# Changes to an antibody Fv against a bacterial short chain dehydrogenase

The target, a bacterial short chain dehydrogenase (possibly one domain of it): MNRTVLITGAGTGFGREIALRLAARQWTVIAGVEIPSQIFQLEHEAEQRGVVVQVEKLDVTDAADRARFSMLDVDVLLADFSHLRQFRVIL

The starting Fv, numbered sequentially along each chain: VH: QVQLQESGPGLVKPSQTLSLTCTVSGGSISSRKSWWSWIRQPPGKGLEWIGVILYDGETTYSPSLKSRVSISWDTSKNQFSLKLSSVTPADTAVYYCARNRLIENTWYIDYWGQGTMVTVSS VL: QSALTQPPSVSGTPGQSVTISCAGANNNIFIFMKVSWYQQLPGTAPKLMIYKDDKRPSGIPDRFSGSKSGNTASLTISGLQAEDEADYYCASLINQVSYVFGTGTKLTVL

Co-folded model of the target and the binder:
């Protein structure tokens, strides 16, 4: 079964690795990264692993960024609580 | 330069298995950055993706054809093949083999075979 | 398998610009997917014209351009020429390895 996921904070650390691993399991992965330079970095790593990750600028504190995602309907939302360095599965 | 050539019977009777082979030249079928697919086009109609065989030999098929289709490869002959079982006249089409590339985080088809017409008729 | 919706036909005269649209099904995930475009000249196999929404492979004239806004991708052909008369298909992933083509658009050069 193919699943869709939005991951915030996917530019570094745990979020980045989850995005790449779910893509390797054939999930449709939309990875929100906070800093534009992280787009290239994550796309490059995805290419090295032979997977596709849809990387988008998403600063969760930026209203314009959040608006681009306001109507997105995915199976799973993984929101990164960066001050806690933990992920929560949010359905 | 990579070239793909489809081969197989042009006429298949209903209920039989359609079997096609794609021979790849000018490049290796086992390249990690290349995936290999089959696409068909009924006369006068649009392109329909059938399925793919990935760099690790894993296959994925169109949901509408999944129960009747298999894709396999023979890396020693640099070939990959399509089998479509229980054909009906609705399976009449030009069949293309193709190379898919994953470059710049995008998946696209950069080489196509010439296509081979397969007619399903009594 | 859901197809991407394209107009069945468009037409133009030499020198004009024409635009061919490609719309996703009524879900919002297509907004984030990357689109490629293929030209199929009569009696031939398709040829890649645009990838990653707006990138041209080497050898494709710059009068072919792509864009994507919201749920709609577009192929624009400027400076229309008689040899541009062909069928055009958009395509996109629906997951990591599954591909979907658009319904196709016949471009007629008047």
């Amino acid at each position: 079964m193919n699943r869709t996921v939005l991951i915030t904070g996917a530019g570094t650390g745990f979020g980045r690795e989850i995005a790449l691993r779910l893509a390797a399991r054939q999930w449709t992965v939309i990875a929100g990264v906070e800093i534009p330079s992280q787009i290239f970095q994550l796309e490059h790593e995805a290419e090295q692993r032979g997977v596709v990750v849809q990387v988008e600028k998403l600063d969760v504190t930026d209203a314009a960024d959040r608006a681009r995602f306001s109507m997105l309907d995915v199976d799973v939302l993984l929101a990164d609580f960066s001050h806690l360095r933990q992920f929560r599965v949010i359905l | 330069q990579v070239q793909l050539q489809e081969s197989g019977p042009g006429l298949v009777k209903p209920s039989q298995t359609l079997s096609l082979t794609c021979t790849v030249s000018g490049g290796s079928i086992s390249s990690r950055k290349s995936w290999w697919s089959w696409i068909r086009q009924p006369p006068g109609k649009g392109l329909e993706w059938i399925g793919v065989i990935l760099y690790d030999g894993e296959t994925t098929y169109s949901p509408s054809l999944k129960s009747r289709v298999s894709i396999s490869w023979d890396t020693s002959k640099n070939q990959f093949s399509l089998k479509l079982s229980s054909v009906t006249p609705a399976d009449t089409a030009v069949y293309y083999c193709a190379r898919n590339r994953l470059i710049e985080n995008t998946w696209y088809i950069d080489y196509w075979g010439q296509g081979t017409m397969v007619t399903v008729s009594s | 398998q859901s197809a991407l919706t394209q107009p069945p036909s468009v037409s133009g005269t030499p020198g004009q610009s024409v635009t061919i649209s490609c719309a996703g099904a009524n879900n919002n995930i297509f907004i984030f997917m990357k689109v490629s475009w293929y030209q199929q000249l009569p009696g031939t196999a398709p040829k890649l014209m645009i990838y990653k929404d707006d990138k041209r492979p080497s050898g494709i004239p710059d009068r072919f351009s792509g864009s994507k806004s919201g749920n709609t991708a577009s192929l624009t052909i400027s400076g229309l020429q008689a040899e541009d008369e062909a069928d055009y298909y958009c395509a996109s992933l629906i997951n990591q390895v599954s591909y979907v083509f658009g319904t196709g658009t016949k471009l007629t050069v008047l």

All structures and binding effects here were computed, not measured.

## Heavy Asn105Phe; light Asn28Leu, Phe32Tyr and Ile94Asn

Heavy Asn105Phe with light Asn28Leu, Phe32Tyr and Ile94Asn ranked far worse than the starting design, which remained the template. No reliable complex emerged.

Heavy Asn105 (CDR-H3) and light Asn28 (CDR-L1) had hydrogen-bonded to the backbone of target Val53 and Met71, respectively, which hydrophobic side chains cannot do. Light Phe32 had nestled against target Ile30, Glu56, Phe69 and Leu72, where an added hydroxyl might fit poorly. Light Ile94 had only grazed target Thr28. No single change could be blamed.

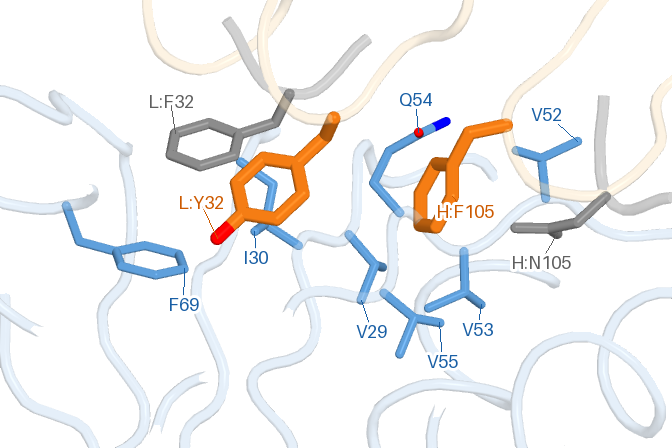
Light Phe32Tyr and heavy Asn105Phe overlaid on the template's pose near target Ile30, Val53 and Phe69, with old side chains gray, new ones orange and target residues blue. Only one of the repeated predictions is pictured each time, with dashes for its possible hydrogen bonds; some don't hold up in repeat predictions, and the text doesn't count them.

## Heavy Ser30Thr and Ile103Lys; light Asn28Lys and Ile31Gln

Combining heavy Ser30Thr and Ile103Lys with light Asn28Lys and Ile31Gln gave a candidate expected to be a stronger binder. It became the template.

In CDR-L1, light Lys28 gave up the hydrogen bond to target Met71, light Gln31 came within reach of target Arg68, and light Ile29 left target Ile30. Light Asn27 gained a backbone-to-backbone hydrogen bond with target Asp73, so the loop may have settled more favorably. Heavy Thr30 stayed off the interface, while heavy Lys103, although opposite in charge to target Glu47, only brushed it, as isoleucine had.

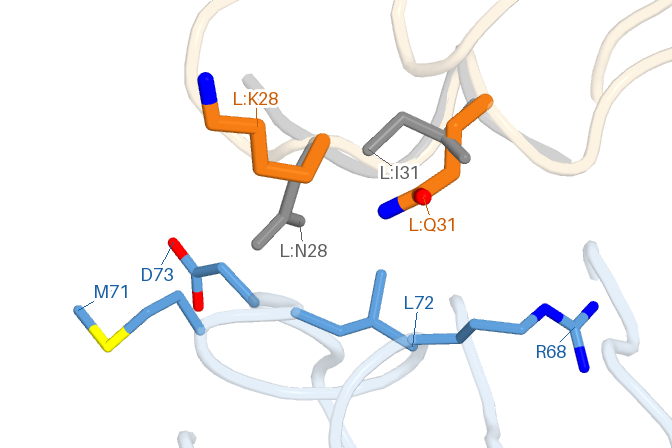
Light Asn28Lys and Ile31Gln beside target Arg68, Met71, Leu72 and Asp73.

## Heavy Leu102Asp; light Met33Phe

Heavy Leu102Asp plus light Met33Phe ranked far worse than the template, with no dependable pose.

Heavy Leu102, in CDR-H3, had rested against target Glu47 and Gly50, so aspartate would put a negative charge near another. Light Met33 had lain against the target's strand residues Thr28 and Gln54, where a rigid ring might fit less easily than a flexible chain.

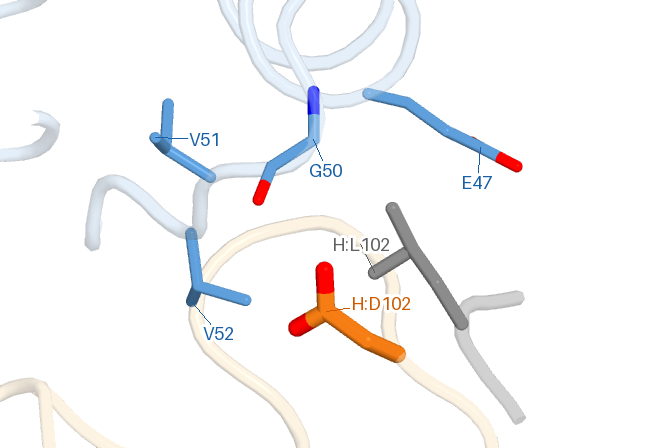
Heavy Leu102Asp overlaid on the template's pose, with target Glu47, Gly50, Val51 and Val52.

## Heavy Leu102His; light Gln96Leu

The candidate carrying heavy Leu102His and light Gln96Leu was expected to be a much weaker binder and could not be placed with confidence.

Light Gln96, in CDR-L3, had fitted against target Ala23, Gln26 and Val52 while hydrogen-bonding to the backbone of Trp27 and Val52. Leucine lacks the amide for such bonds. Histidine also put a polar ring where heavy Leu102 had been, so either change could have been responsible.

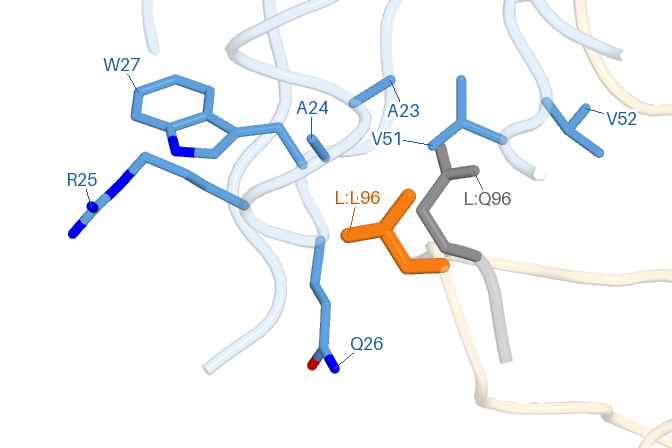
Light Gln96Leu overlaid on the template's pose, near target Ala23, Gln26, Trp27 and Val52.

## Heavy Leu102Met; light Asn95Leu

Pairing heavy Leu102Met with light Asn95Leu also ranked far worse, again without a trustworthy pose.

Methionine preserved the hydrophobic character beside target Gly50, so leucine's branched shape may have mattered too. Light Asn95, however, had made a backbone hydrogen bond to target Thr28, and replacing it could have disturbed CDR-L3.

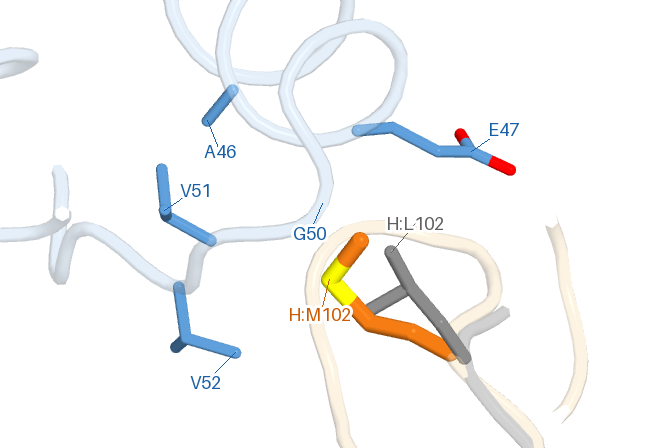
Heavy Leu102Met with target Glu47, Gly50, Val51 and Val52.

## Light Ile94Arg and Tyr99Leu

Light Ile94Arg and Tyr99Leu, both in CDR-L3, ranked better and were carried into the template.

Light Ile94 had only skimmed target Asn2 and Thr28, whereas Arg94 formed backbone hydrogen bonds with both. That polar edge plausibly suited a long, polar residue. Light Gln31 also gained a hydrogen bond to the backbone of target Arg68. Neither residue at light position 99 made lasting contact, so its contribution was unclear.

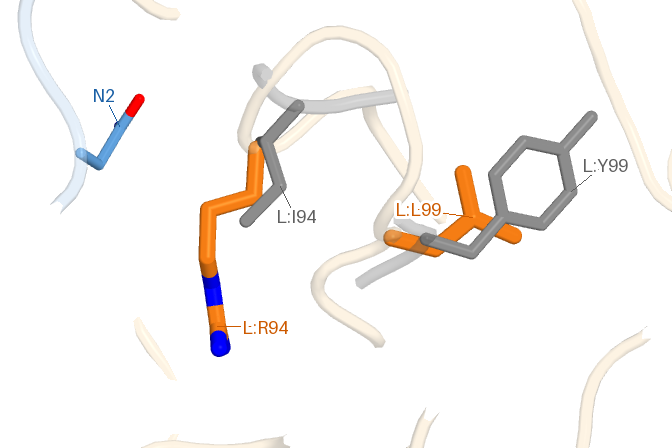
Light Ile94Arg and Tyr99Leu, shown with target Asn2.

## Heavy Trp107Gln; light Asn27Thr

With heavy Trp107Gln and light Asn27Thr, the model predicted a weaker binder, and the template stood.

Light Thr27 lost the backbone pairing with target Asp73, and light Gln31 lost its bond to target Arg68. A β-branched residue may have altered the shape of CDR-L1. Heavy Gln107 grazed target Val52 just as tryptophan had, and new contacts from heavy Leu102 to target Val51 and Val52 were evidently not enough.

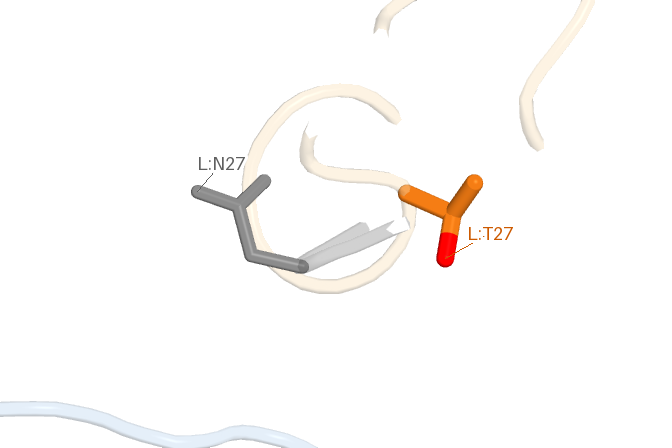
Light Asn27Thr, with the template overlaid on the candidate's pose and no target residue close enough to draw.

## Light Lys28Asn and Phe32Leu

Light Lys28Asn, a reversion, together with light Phe32Leu ranked far worse.

Light Leu32 reached the same target residues as phenylalanine, but the surrounding loop loosened. Light Asn28 only brushed target Met71 and Leu72, light Ile29 left Leu72, and the hydrogen bonds to target Asp73 and Arg68 disappeared. The aromatic ring may have braced CDR-L1, although the reversion could also have contributed. Heavy Thr60 gained a hydrogen bond to target Gln26 without rescuing the candidate.

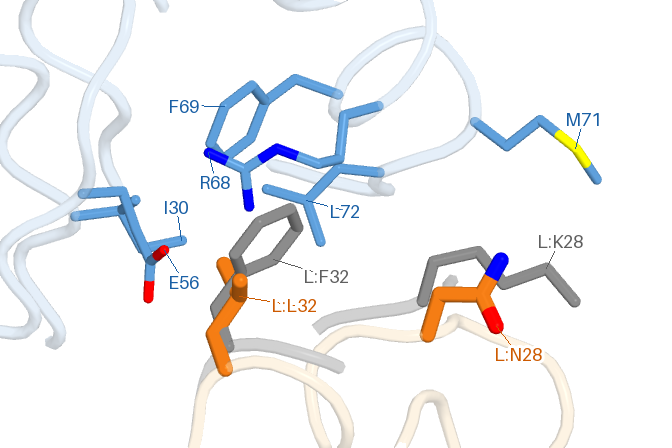
Light Phe32Leu and Lys28Asn among target Ile30, Phe69, Met71 and Leu72.

## Heavy Trp35Arg and Trp107Tyr

Heavy Trp35Arg and Trp107Tyr produced what was expected to be a stronger binder, and both entered the template.

In CDR-H1, heavy Trp35 had made no consistent contact, but Arg35 hydrogen-bonded to the backbone of target Gly50. Arginine's long reach and donor groups suit an exposed loop carbonyl. Heavy Tyr107 no longer touched target Val52, while heavy Leu102 added contact with target Val51. The gain came despite light Arg94 losing its backbone bonds to target Asn2 and Thr28.

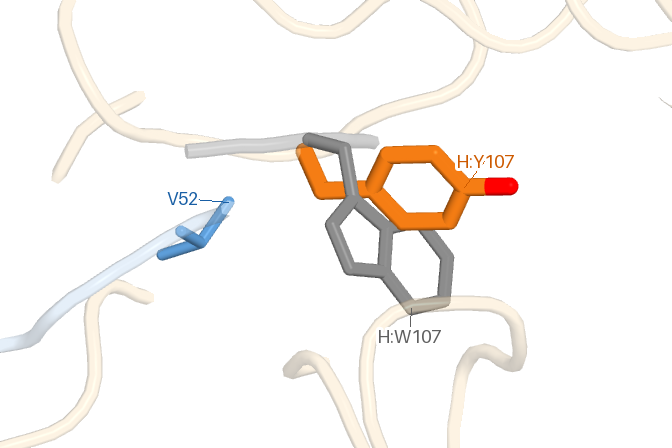
Heavy Trp107Tyr with target Val52.

## Heavy Arg35Lys; light Phe32Ile, Lys34Gly and Arg94Tyr

Heavy Arg35Lys with light Phe32Ile, Lys34Gly and Arg94Tyr ranked far worse than the updated template.

Heavy Lys35 kept the charge but not the bond to target Gly50. Light Ile32 touched target Gln54 but let go of Phe69 and Leu72. Light Gly34 lost lysine's faint contact with target Gln54 and Glu56, and light Tyr94 traded contact with target Asn2 for a glancing one with Thr28. Hydrogen bonds to target Glu47, Arg68 and Asp73 also vanished, spreading the damage across both chains.

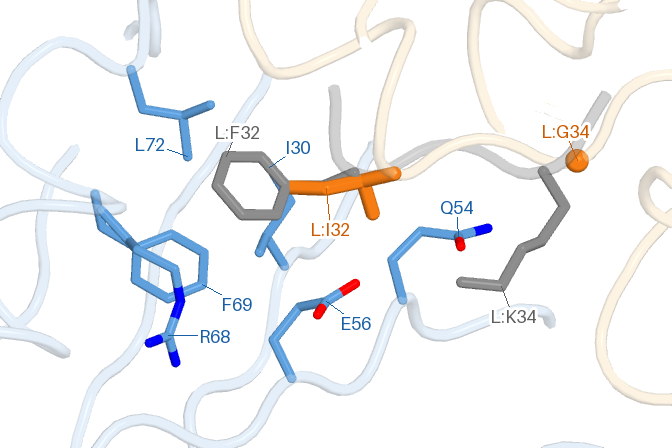
Light Phe32Ile and Lys34Gly near target Ile30, Gln54, Glu56, Phe69 and Leu72.

## Heavy Lys103Arg; light Asn27Ile, Phe32Val and Asn95Ser

A weaker binder was predicted for heavy Lys103Arg with light Asn27Ile, Phe32Val and Asn95Ser.

Light Val32 fell short of target Phe69 and Leu72, and light Ile27, β-branched like the earlier threonine, lost target Asp73. Heavy Arg103 still only skimmed target Glu47. Light Ser95 settled against target Asn2, and heavy Lys33 formed a salt bridge with Glu47. The contacts did not explain why this drop was smaller than with light Ile32 or Leu32.

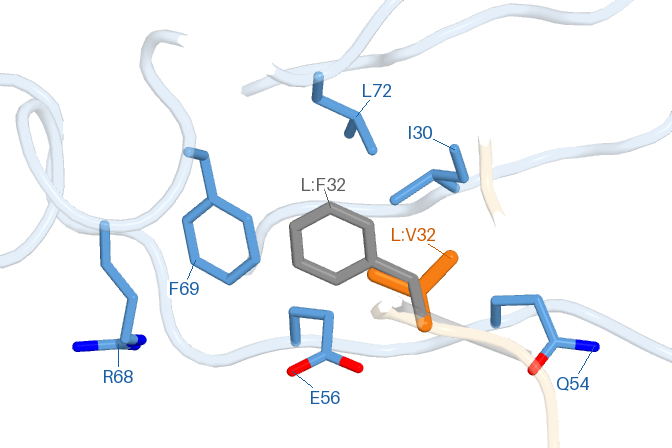
Light Phe32Val with target Ile30, Gln54, Glu56, Phe69 and Leu72.

## Light Leu93Thr and Arg94Phe

Light Leu93Thr and Arg94Phe, neighbors in CDR-L3, ranked far worse.

Light Leu93 had made hydrophobic contact with target Val52, which the shorter, more polar threonine failed to keep. Light Phe94 made a backbone hydrogen bond to target Thr28 but left Asn2, and light Gln31 lost its bond to target Arg68. Uncovering Val52 was a plausible cost, though it was not tested alone.

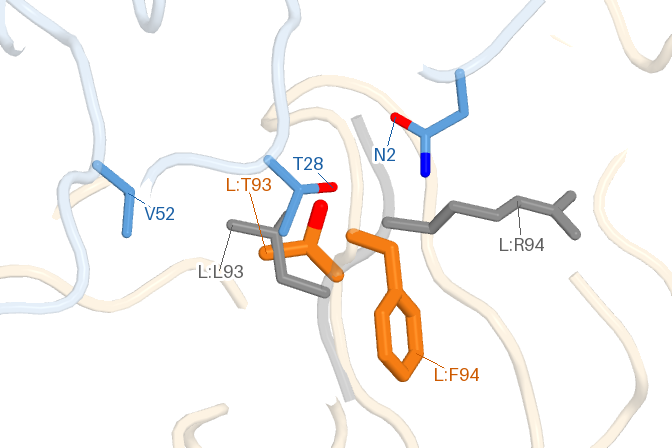
Light Arg94Phe and Leu93Thr beside target Asn2, Thr28 and Val52.

## Light Phe32Gln and Asn95Tyr

The light Phe32Gln and Asn95Tyr candidate was expected to be a much weaker binder.

Light Gln32 retained target Ile30 and Glu56 but lost Phe69 and Leu72, a hydrophobic pair poorly matched to an amide. CDR-L1 again shed its hydrogen bonds to target Asp73 and Arg68. Light Tyr95 lay against target Asn2 and Arg3, making firmer contact than asparagine had, but this did not compensate.

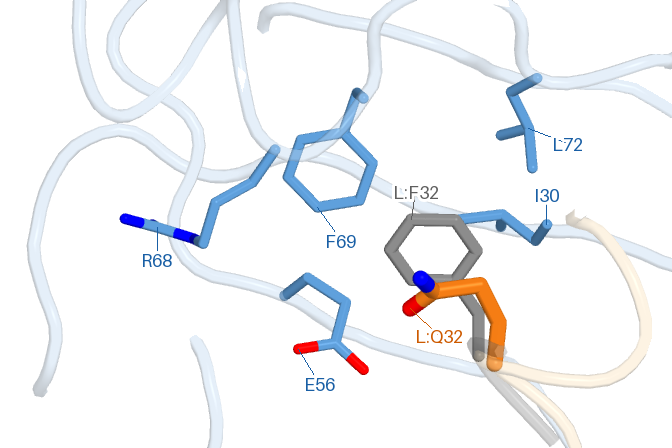
Light Phe32Gln facing target Ile30, Glu56, Phe69 and Leu72.

## Heavy Asn105Gly; light Lys28Asp

Heavy Asn105Gly with light Lys28Asp ranked worse.

Glycine gave up heavy Asn105's contact with target Glu43 and its hydrogen bond to the Val53 backbone, making a backbone bond to target Glu47 instead. Light Asp28 came away from target Met71, and light Asn27 lost its pairing with target Asp73, perhaps because the two aspartates repelled. The salt bridge from heavy Lys33 to target Glu47 reappeared, again without a net gain.

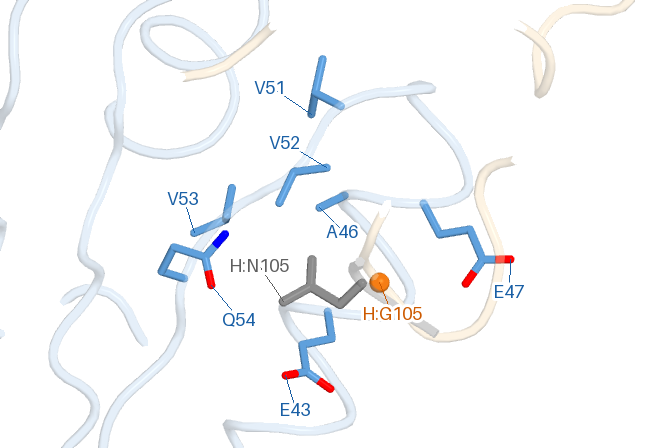
Heavy Asn105Gly near target Glu43, Glu47 and Val53.

## Heavy Glu58Leu and Leu102Met; light Ile29Val and Gln96Leu

Heavy Glu58Leu and Leu102Met with light Ile29Val and Gln96Leu ranked far worse, yielding no credible complex.

Heavy Glu58 (CDR-H2) had been off the interface, but the other changes struck well-connected positions. Heavy Leu102 had covered target Gly50, Val51 and Val52. Light Ile29 had contacted target Thr4, Leu72 and Val74, which valine might struggle to span. Light Gln96Leu again removed the amide facing the target backbone.

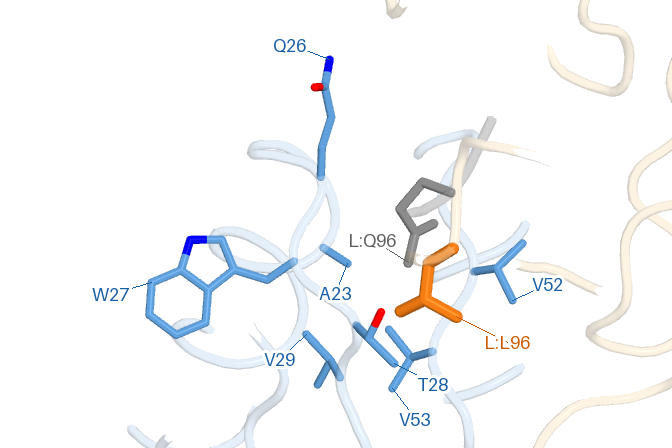
Light Gln96Leu with target Ala23, Gln26, Trp27 and Val52.

## What the predictions favor against this target

The best design was the template completed by heavy Trp35Arg and Trp107Tyr. It also carried heavy Ser30Thr and Ile103Lys and light Asn28Lys, Ile31Gln, Ile94Arg and Tyr99Leu. It ranked far better than the start, with a confidently predicted interface.

Its sequence: VH: QVQLQESGPGLVKPSQTLSLTCTVSGGSITSRKSRWSWIRQPPGKGLEWIGVILYDGETTYSPSLKSRVSISWDTSKNQFSLKLSSVTPADTAVYYCARNRLKENTYYIDYWGQGTMVTVSS VL: QSALTQPPSVSGTPGQSVTISCAGANNKIFQFMKVSWYQQLPGTAPKLMIYKDDKRPSGIPDRFSGSKSGNTASLTISGLQAEDEADYYCASLRNQVSLVFGTGTKLTVL

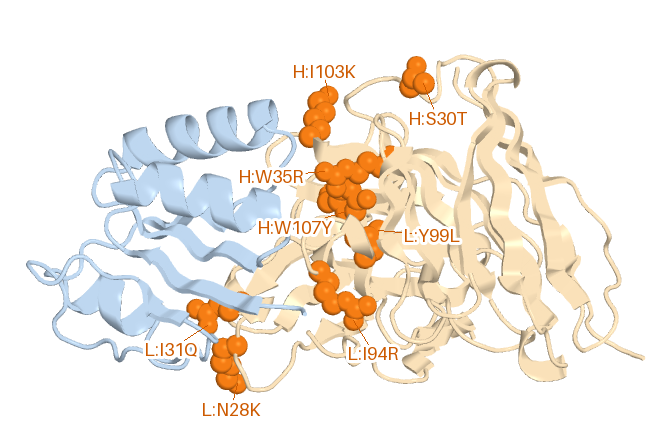
The whole complex, with the target pale blue, the binder pale orange and side chains that differ from the start as orange spheres.

The predictions favored hydrophobic cover at two sites. Light Phe32 and Ile29 shared the target surface around Ile30, Phe69, Leu72 and Val74, while heavy Leu102 and light Leu93 covered the stretch from Gly50 to Val52. Every candidate replacing one of these ranked worse, although always alongside other changes.

Around those sites, the predictions favored polar residues that bonded to the target's backbone: light Gln96 to Trp27 and Val52, heavy Asn105 to Val53, heavy Arg35 to Gly50, light Gln31 to Arg68, and light Asn27, through its own backbone, to Asp73. Long, basic side chains suited light positions 28 and 94, beside target Met71 and Asn2.

The changes to avoid, on this evidence, were swapping out the phenylalanine at light 32 or the leucines at heavy 102 and light 93, making light 96 or heavy 105 nonpolar, and placing β-branched residues at light 27 or an acid at light 28.